Interviewer: The target is the arsenical resistance operon transcriptional repressor ArsD from Longimonas, possibly one domain of it: MPLPTFSASLNRTKATMPKEATMPTIDVFDPPMCCSTGVCGPEADETLVAFSGALRKLRRHGAEVTRYNPSTTPEAFMDTAVVYDALMDDGHDVLPLILVDGEIVHTGDYPSRDELNQLVGLEPA

The starting minibinder is: NESTEKRMREMEEYYEKALESGNFSEKQKEVIRKEFKALKAWYELIEKAKAGELTKKEQRELFRDEFEILKKLNEELEELMEEEAEEAEENN

Designer: Every structure and effect described here is a computer prediction, not a measurement.

Interviewer: For the first trial, is Y43K+M81E something I'd regret ordering?

Designer: Probably; predicted binding is far worse. The binder's Tyr43 packs against target Pro32 and His92, while Met81 has no steady contact. The variant cannot be placed reliably on the target. Lysine may suit those two rings poorly, but either mutation could be responsible.

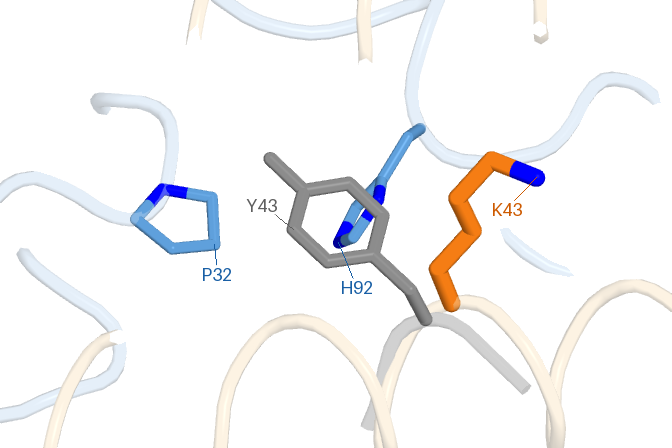
Y43K beside target Pro32 and His92, with the old side chain gray, the new one orange and target residues blue. Dashes in these pictures mark polar contacts in a single prediction; only those that persist from model to model count as bonds in the text.

Interviewer: Does I46L+L70F favour or disfavour binding?

Designer: It strongly disfavours predicted binding. In the parent, still the starting design, Ile46 rests on target Gly91 and His92, and Leu70 grazes target Ser71. No dependable pose emerges for the variant. Both positions stay hydrophobic, so shape or bulk may be the problem.

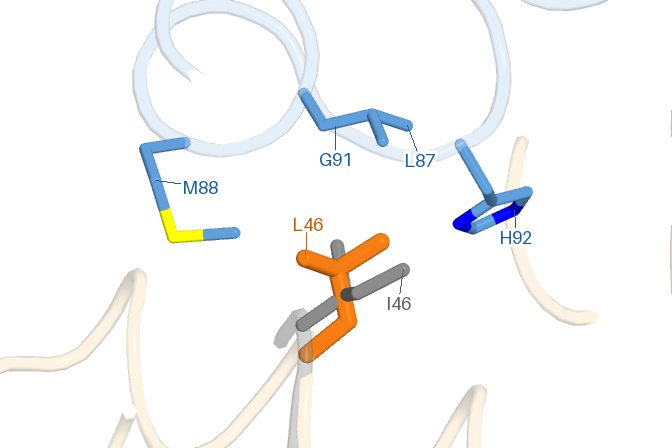
I46L with target Leu87, Met88, Gly91 and His92.

Interviewer: Would S3T+R64E be a stronger or a weaker candidate?

Designer: Weaker, the prediction suggests. The binder's Ser3 hydrogen-bonds to target Asp93, which Thr3 only brushes, and neighbouring Thr4 and Arg7 lose contacts with target His92. Glu64 lies against target Met78 as arginine does. The first helix seems to loosen, though the charge reversal could also contribute.

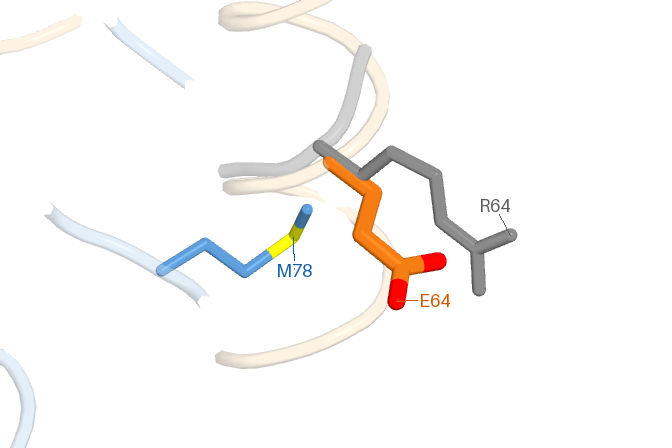
R64E with target Met78.

Interviewer: Can you tell me whether R7Y+K71L damages the interface?

Designer: Yes, modelled binding suffers badly. The binder's Arg7 and Lys71 form salt bridges with target Asp93 and Glu75, and pack on His92 and Pro74, respectively. Neither replacement is charged, and no convincing complex is found. That does not establish that either bridge is essential.

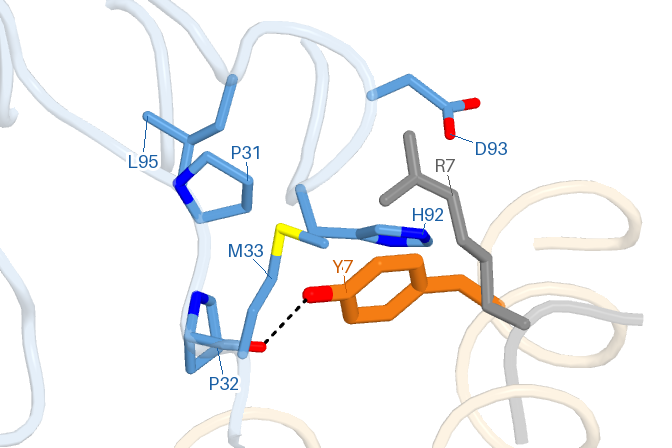
R7Y with target Pro31, Pro32, Met33, His92, Asp93 and Leu95.

Interviewer: Would Q59I make the binder better?

Designer: Probably not; it looks worse in the model. Gln59, on the binder's third helix, touches target Met88. Isoleucine keeps that contact and adds Tyr84, so the contacts don't explain the decline.

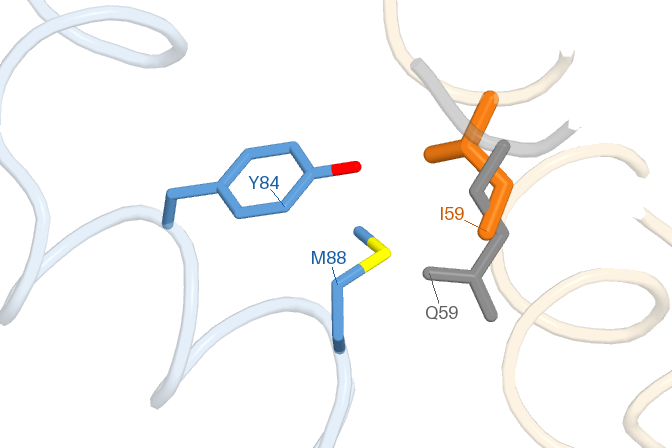
Q59I with target Tyr84 and Met88.

Interviewer: Does S3N+L70Q make the binder stick better?

Designer: No, predicted binding is worse. The binder's Asn3 keeps the hydrogen bond to target Asp93 and also packs against it. Gln70 skims target Pro70 and Ser71, where leucine skims only Ser71. A polar residue there might weaken the binder's own packing, but the interface shows no clear cause.

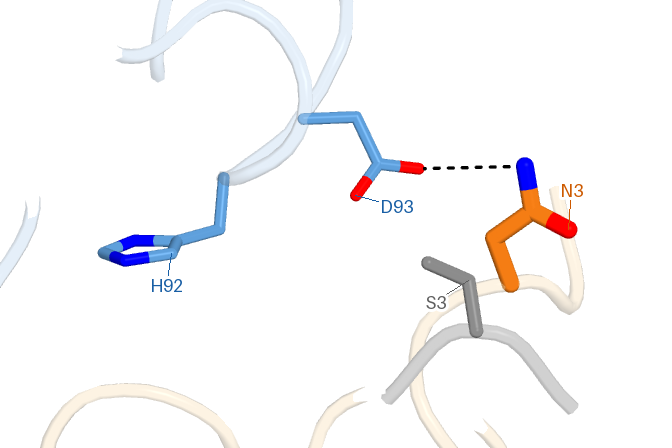
S3N with target His92 and Asp93.

Interviewer: Would I regret ordering R7W?

Designer: Not really; predicted binding is about unchanged. Tryptophan gives up the salt bridge to target Asp93, keeps His92 and reaches Met33. The binder's Trp42 trades target His92 for Pro70, which binder Phe67 leaves. A broad ring may make up for the lost charge through packing. The parent stays.

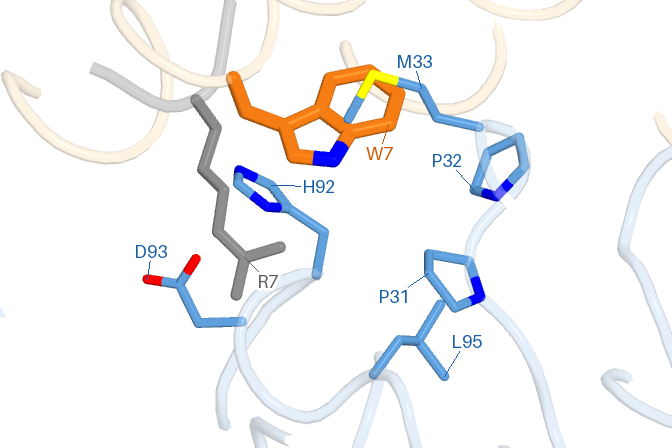
R7W with target Pro31, Pro32, Met33, His92, Asp93 and Leu95.

Interviewer: Is Y43I favourable or unfavourable for binding?

Designer: It strongly favours binding in the prediction, and becomes the parent. Isoleucine, on the second helix, touches the same target Pro32 and His92 as tyrosine, but its surroundings change. The binder's Arg7 exchanges its Asp93 salt bridge for hydrogen bonds to target His92, including its backbone, and binder Met11 gains Pro32. Although Trp42 and Phe67 each shed a contact, I infer that the compact hydrophobic side chain lets the first helix settle better.

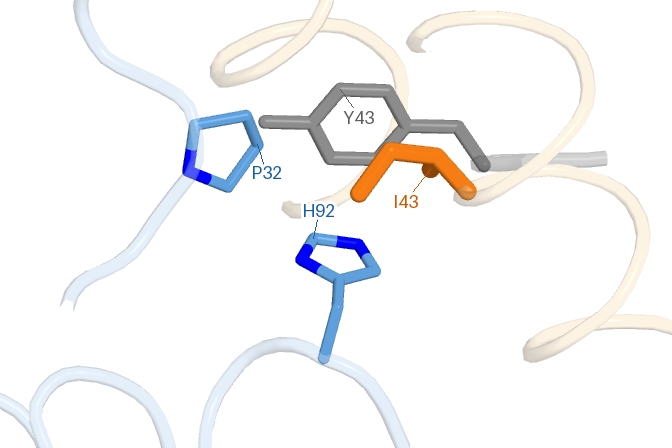
Y43I with target Pro32 and His92.

Interviewer: Is L39I+A49R a stronger or a weaker candidate?

Designer: Much weaker, going by the model. The binder's Leu39 spans target Pro32 and Pro70, while isoleucine reaches only Pro32. Arg49 touches target Met88 as alanine does. Binder Thr4 and Arg7 lose their His92 hydrogen bonds, and the Asp93 salt bridge returns. Altered branching or added bulk may shift the second helix.

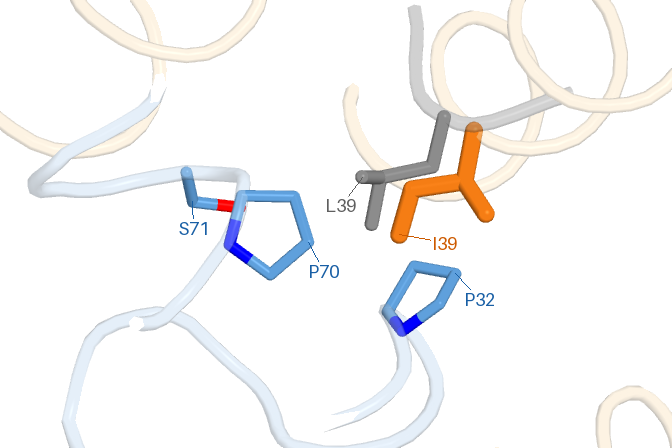
L39I with target Pro32, Pro70 and Ser71.

Interviewer: Does K50E+N74H harm the interface?

Designer: No, it benefits predicted binding, and both mutations join the parent. Like lysine, the binder's Glu50 makes a backbone hydrogen bond with target Met88 and packs on Asp90 and Gly91. His74 keeps asparagine's contact with target Thr72 and adds Ser36. Binder Glu35 moves its hydrogen bond from target Ser71 to Ser36, and binder Phe63 gains Phe77 and Met78, while Tyr14 and Glu47 each lose a contact. Better packing could explain the gain, but neither mutation can be credited alone.

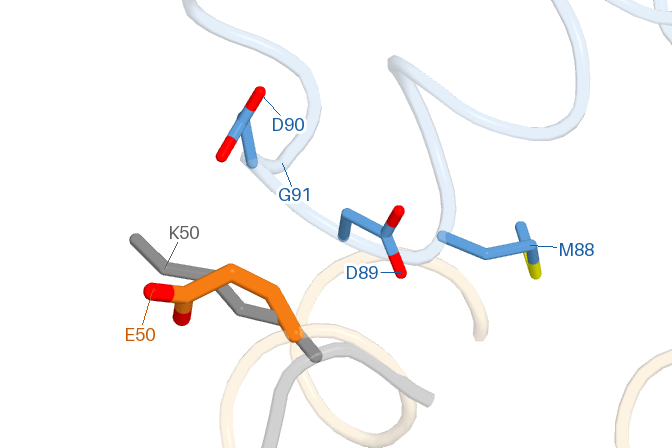
K50E with target Met88, Asp89, Asp90 and Gly91.

Interviewer: Would T4G+K37A improve the binder?

Designer: Probably not; the prediction is worse. The binder's Thr4 hydrogen-bonds to target His92, which glycine hardly touches, although binder Glu47 gains a bond to it. Neither Lys37 nor Ala37 contacts the target steadily. Losing the hydroxyl and making the helix more flexible are plausible costs.

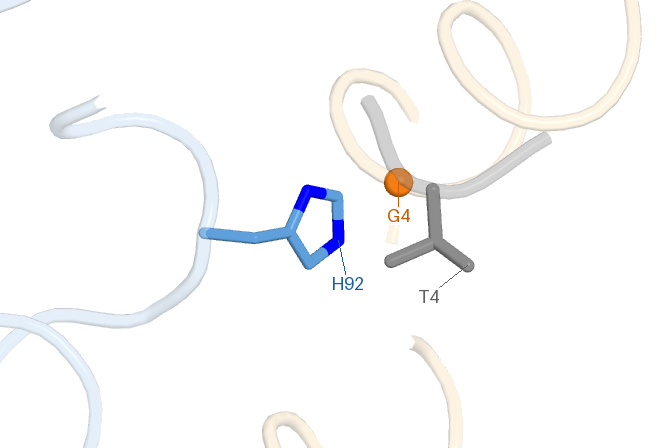
T4G with target His92.

Interviewer: Does the binder hold on better with Y14D+R64H?

Designer: No, modelled binding gets worse. The binder's Tyr14 lies on target Met33, whereas aspartate touches Cys34. His64 retains target Met78. Binder Ile32 gains Val39, but Tyr15 loses Cys35 and Glu35 its bonds to Ser36. A small acid may cover this sulfur-rich target loop less well than a ring, though position 64 could matter too.

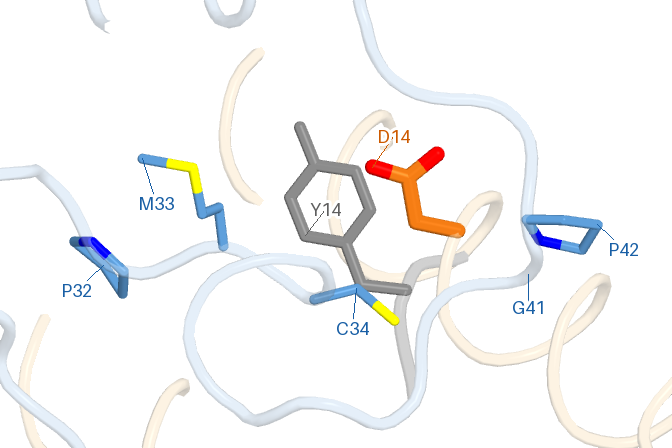
Y14D with target Pro32, Met33, Cys34, Gly41 and Pro42.

Interviewer: Is Y15W+K71Q an order I'd regret?

Designer: Probably; computed binding falls sharply. At binder position 15, the contact moves from target Cys35 to Cys34. Lys71 packs on target Pro74 and Glu75, but glutamine only grazes Pro74. Binder Ser3, Thr4 and Arg7 all lose hydrogen bonds, despite a restored Asp93 salt bridge. The larger ring may displace the first helix, or the lost positive charge near Glu75 may matter.

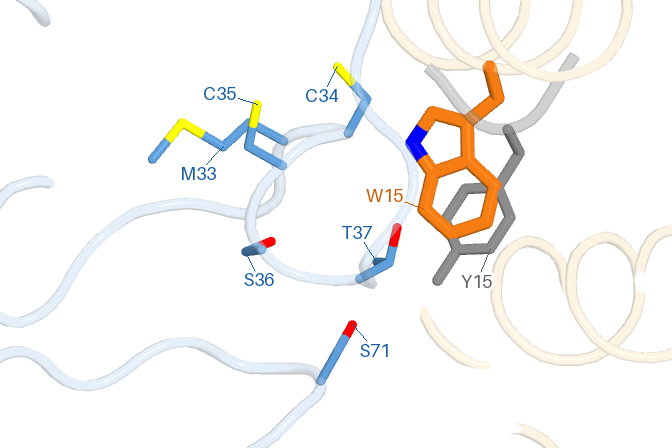
Y15W with target Met33, Cys34, Cys35, Ser36, Thr37 and Ser71.

Interviewer: Which way does Y15F+F67V push binding?

Designer: Neither way appreciably, in the prediction, so the parent stays. The binder's Phe15 lacks tyrosine's Cys35 contact, and Val67 keeps target Pro74 and Glu75 but not Met78. Binder Phe24 leaves Val39 and Glu35 loses its Ser36 bonds. New contacts may compensate: binder Arg7 with target Asp93, Met11 with Met33, and Tyr14 with the Cys40 backbone.

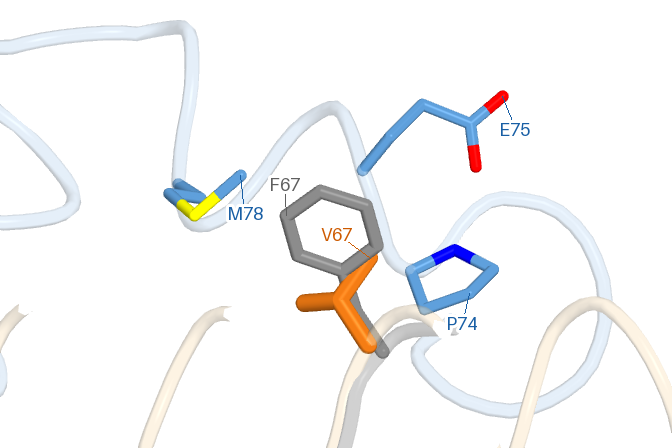
F67V with target Pro74, Glu75 and Met78.

Interviewer: Would A49P be stronger or weaker?

Designer: Far weaker, the model suggests. The binder's Ala49 sits against target Met88, and with proline no reliable pose is found. Proline lacks the backbone NH that a helix needs, so it may distort the second helix just beside Glu50's bond to the target.

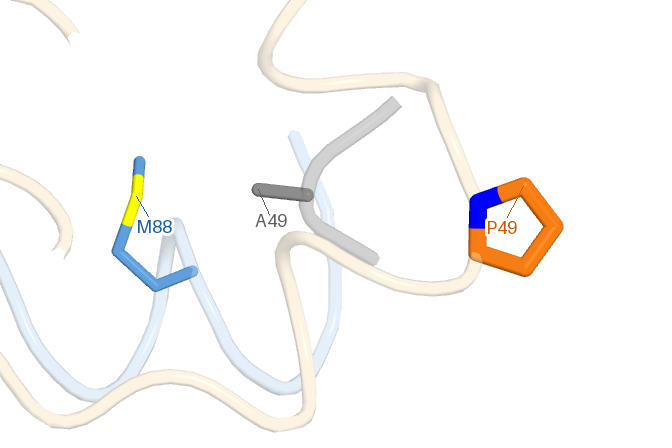
A49P, laid onto the parent's pose, with target Met88.

Interviewer: Can you say whether R7Q damages the interface?

Designer: Yes, predicted binding suffers greatly. The binder's Arg7 now packs on target Pro31, Pro32 and His92, and hydrogen-bonds to His92 and the backbones of His92 and Leu95. Glutamine keeps just a bond to His92, and binder Thr4 loses its own. Since tryptophan is tolerated in the starting design, reach and contact area may matter more than charge.

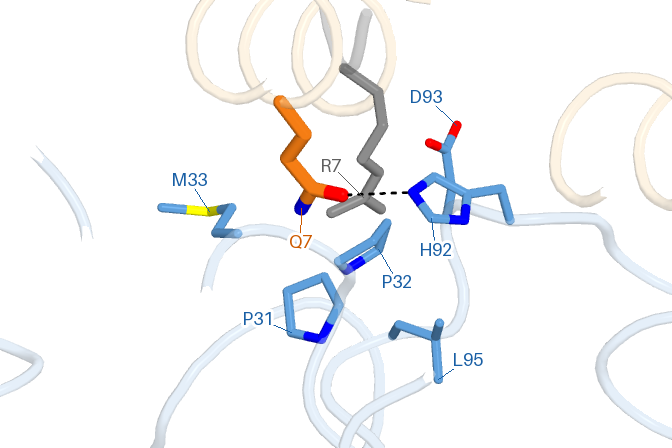
R7Q with target Pro31, Pro32, Met33, His92, Asp93 and Leu95.

Interviewer: Would E35D+I43W make a better binder?

Designer: Probably not; it looks far worse in the model. The shorter Asp35 loses glutamate's bonds to target Ser36 and merely brushes Ser71. Trp43 still touches target Pro32 and His92, but binder Arg7 loses contacts with His92 and Tyr14 leaves Met33, while Gln59 gains a backbone bond to Tyr84. Crowding at 43 would fit the Y43I result, though the shortened acid could contribute.

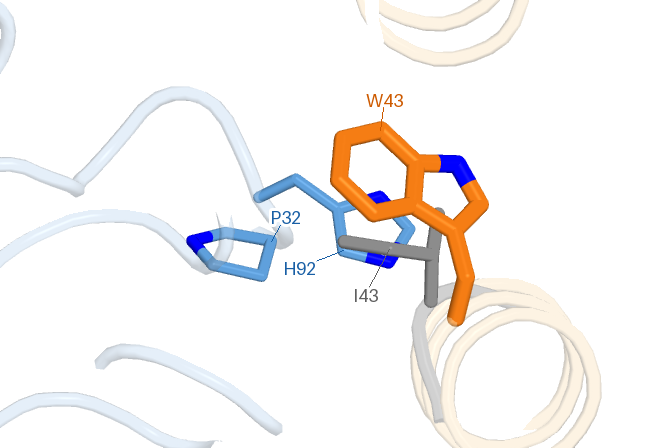
I43W with target Pro32 and His92.

Interviewer: Which design is best overall?

Designer: The one carrying Y43I+K50E+N74H, whose predicted interface is confident and far better than the start's: NESTEKRMREMEEYYEKALESGNFSEKQKEVIRKEFKALKAWIELIEKAEAGELTKKEQRELFRDEFEILKKLHEELEELMEEEAEEAEENN

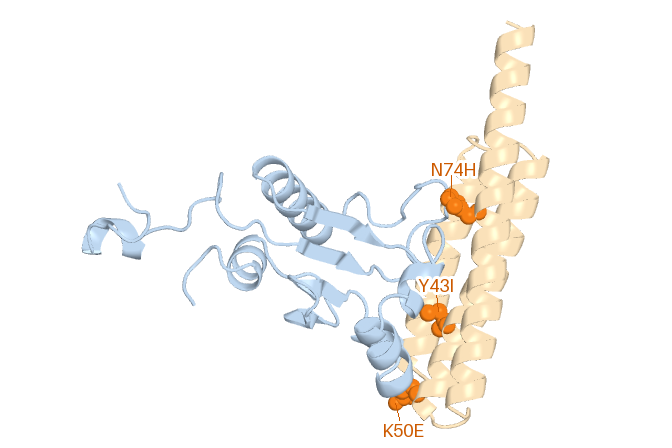
The final complex, with the target pale blue, the binder pale orange and side chains that differ from the start as orange spheres.

Interviewer: What does this target want from a binder?

Designer: The predictions favour a close fit around target Pro32 and His92. That means compact, hydrophobic Ile43, flanked by binder Leu39, Trp42 and Ile46, and a long side chain at 7, with arginine reaching the target backbone. Ser3 and Thr4 supply small hydrogen-bonding groups for target Asp93 and His92.

Target Met88 is met by binder Ala49, Gln59 and the backbone of Glu50. Aromatic Phe63 covers target Phe77, Met78 and Tyr84, and long, positive Lys71 lies by Pro74 and Glu75. Binder Tyr14, Glu35 and His74 engage the target loop around Met33 and Ser36, with Glu50 and His74 supported only as a pair.

The predictions argue against proline at 49, glutamine at 7, isoleucine at 59 and a large ring at 43. Lysine at 43, glycine at 4 and removing Lys71 are suspect, though seen only with other mutations. Extra contacts or a salt bridge to target Asp93 do not by themselves mean better predicted binding.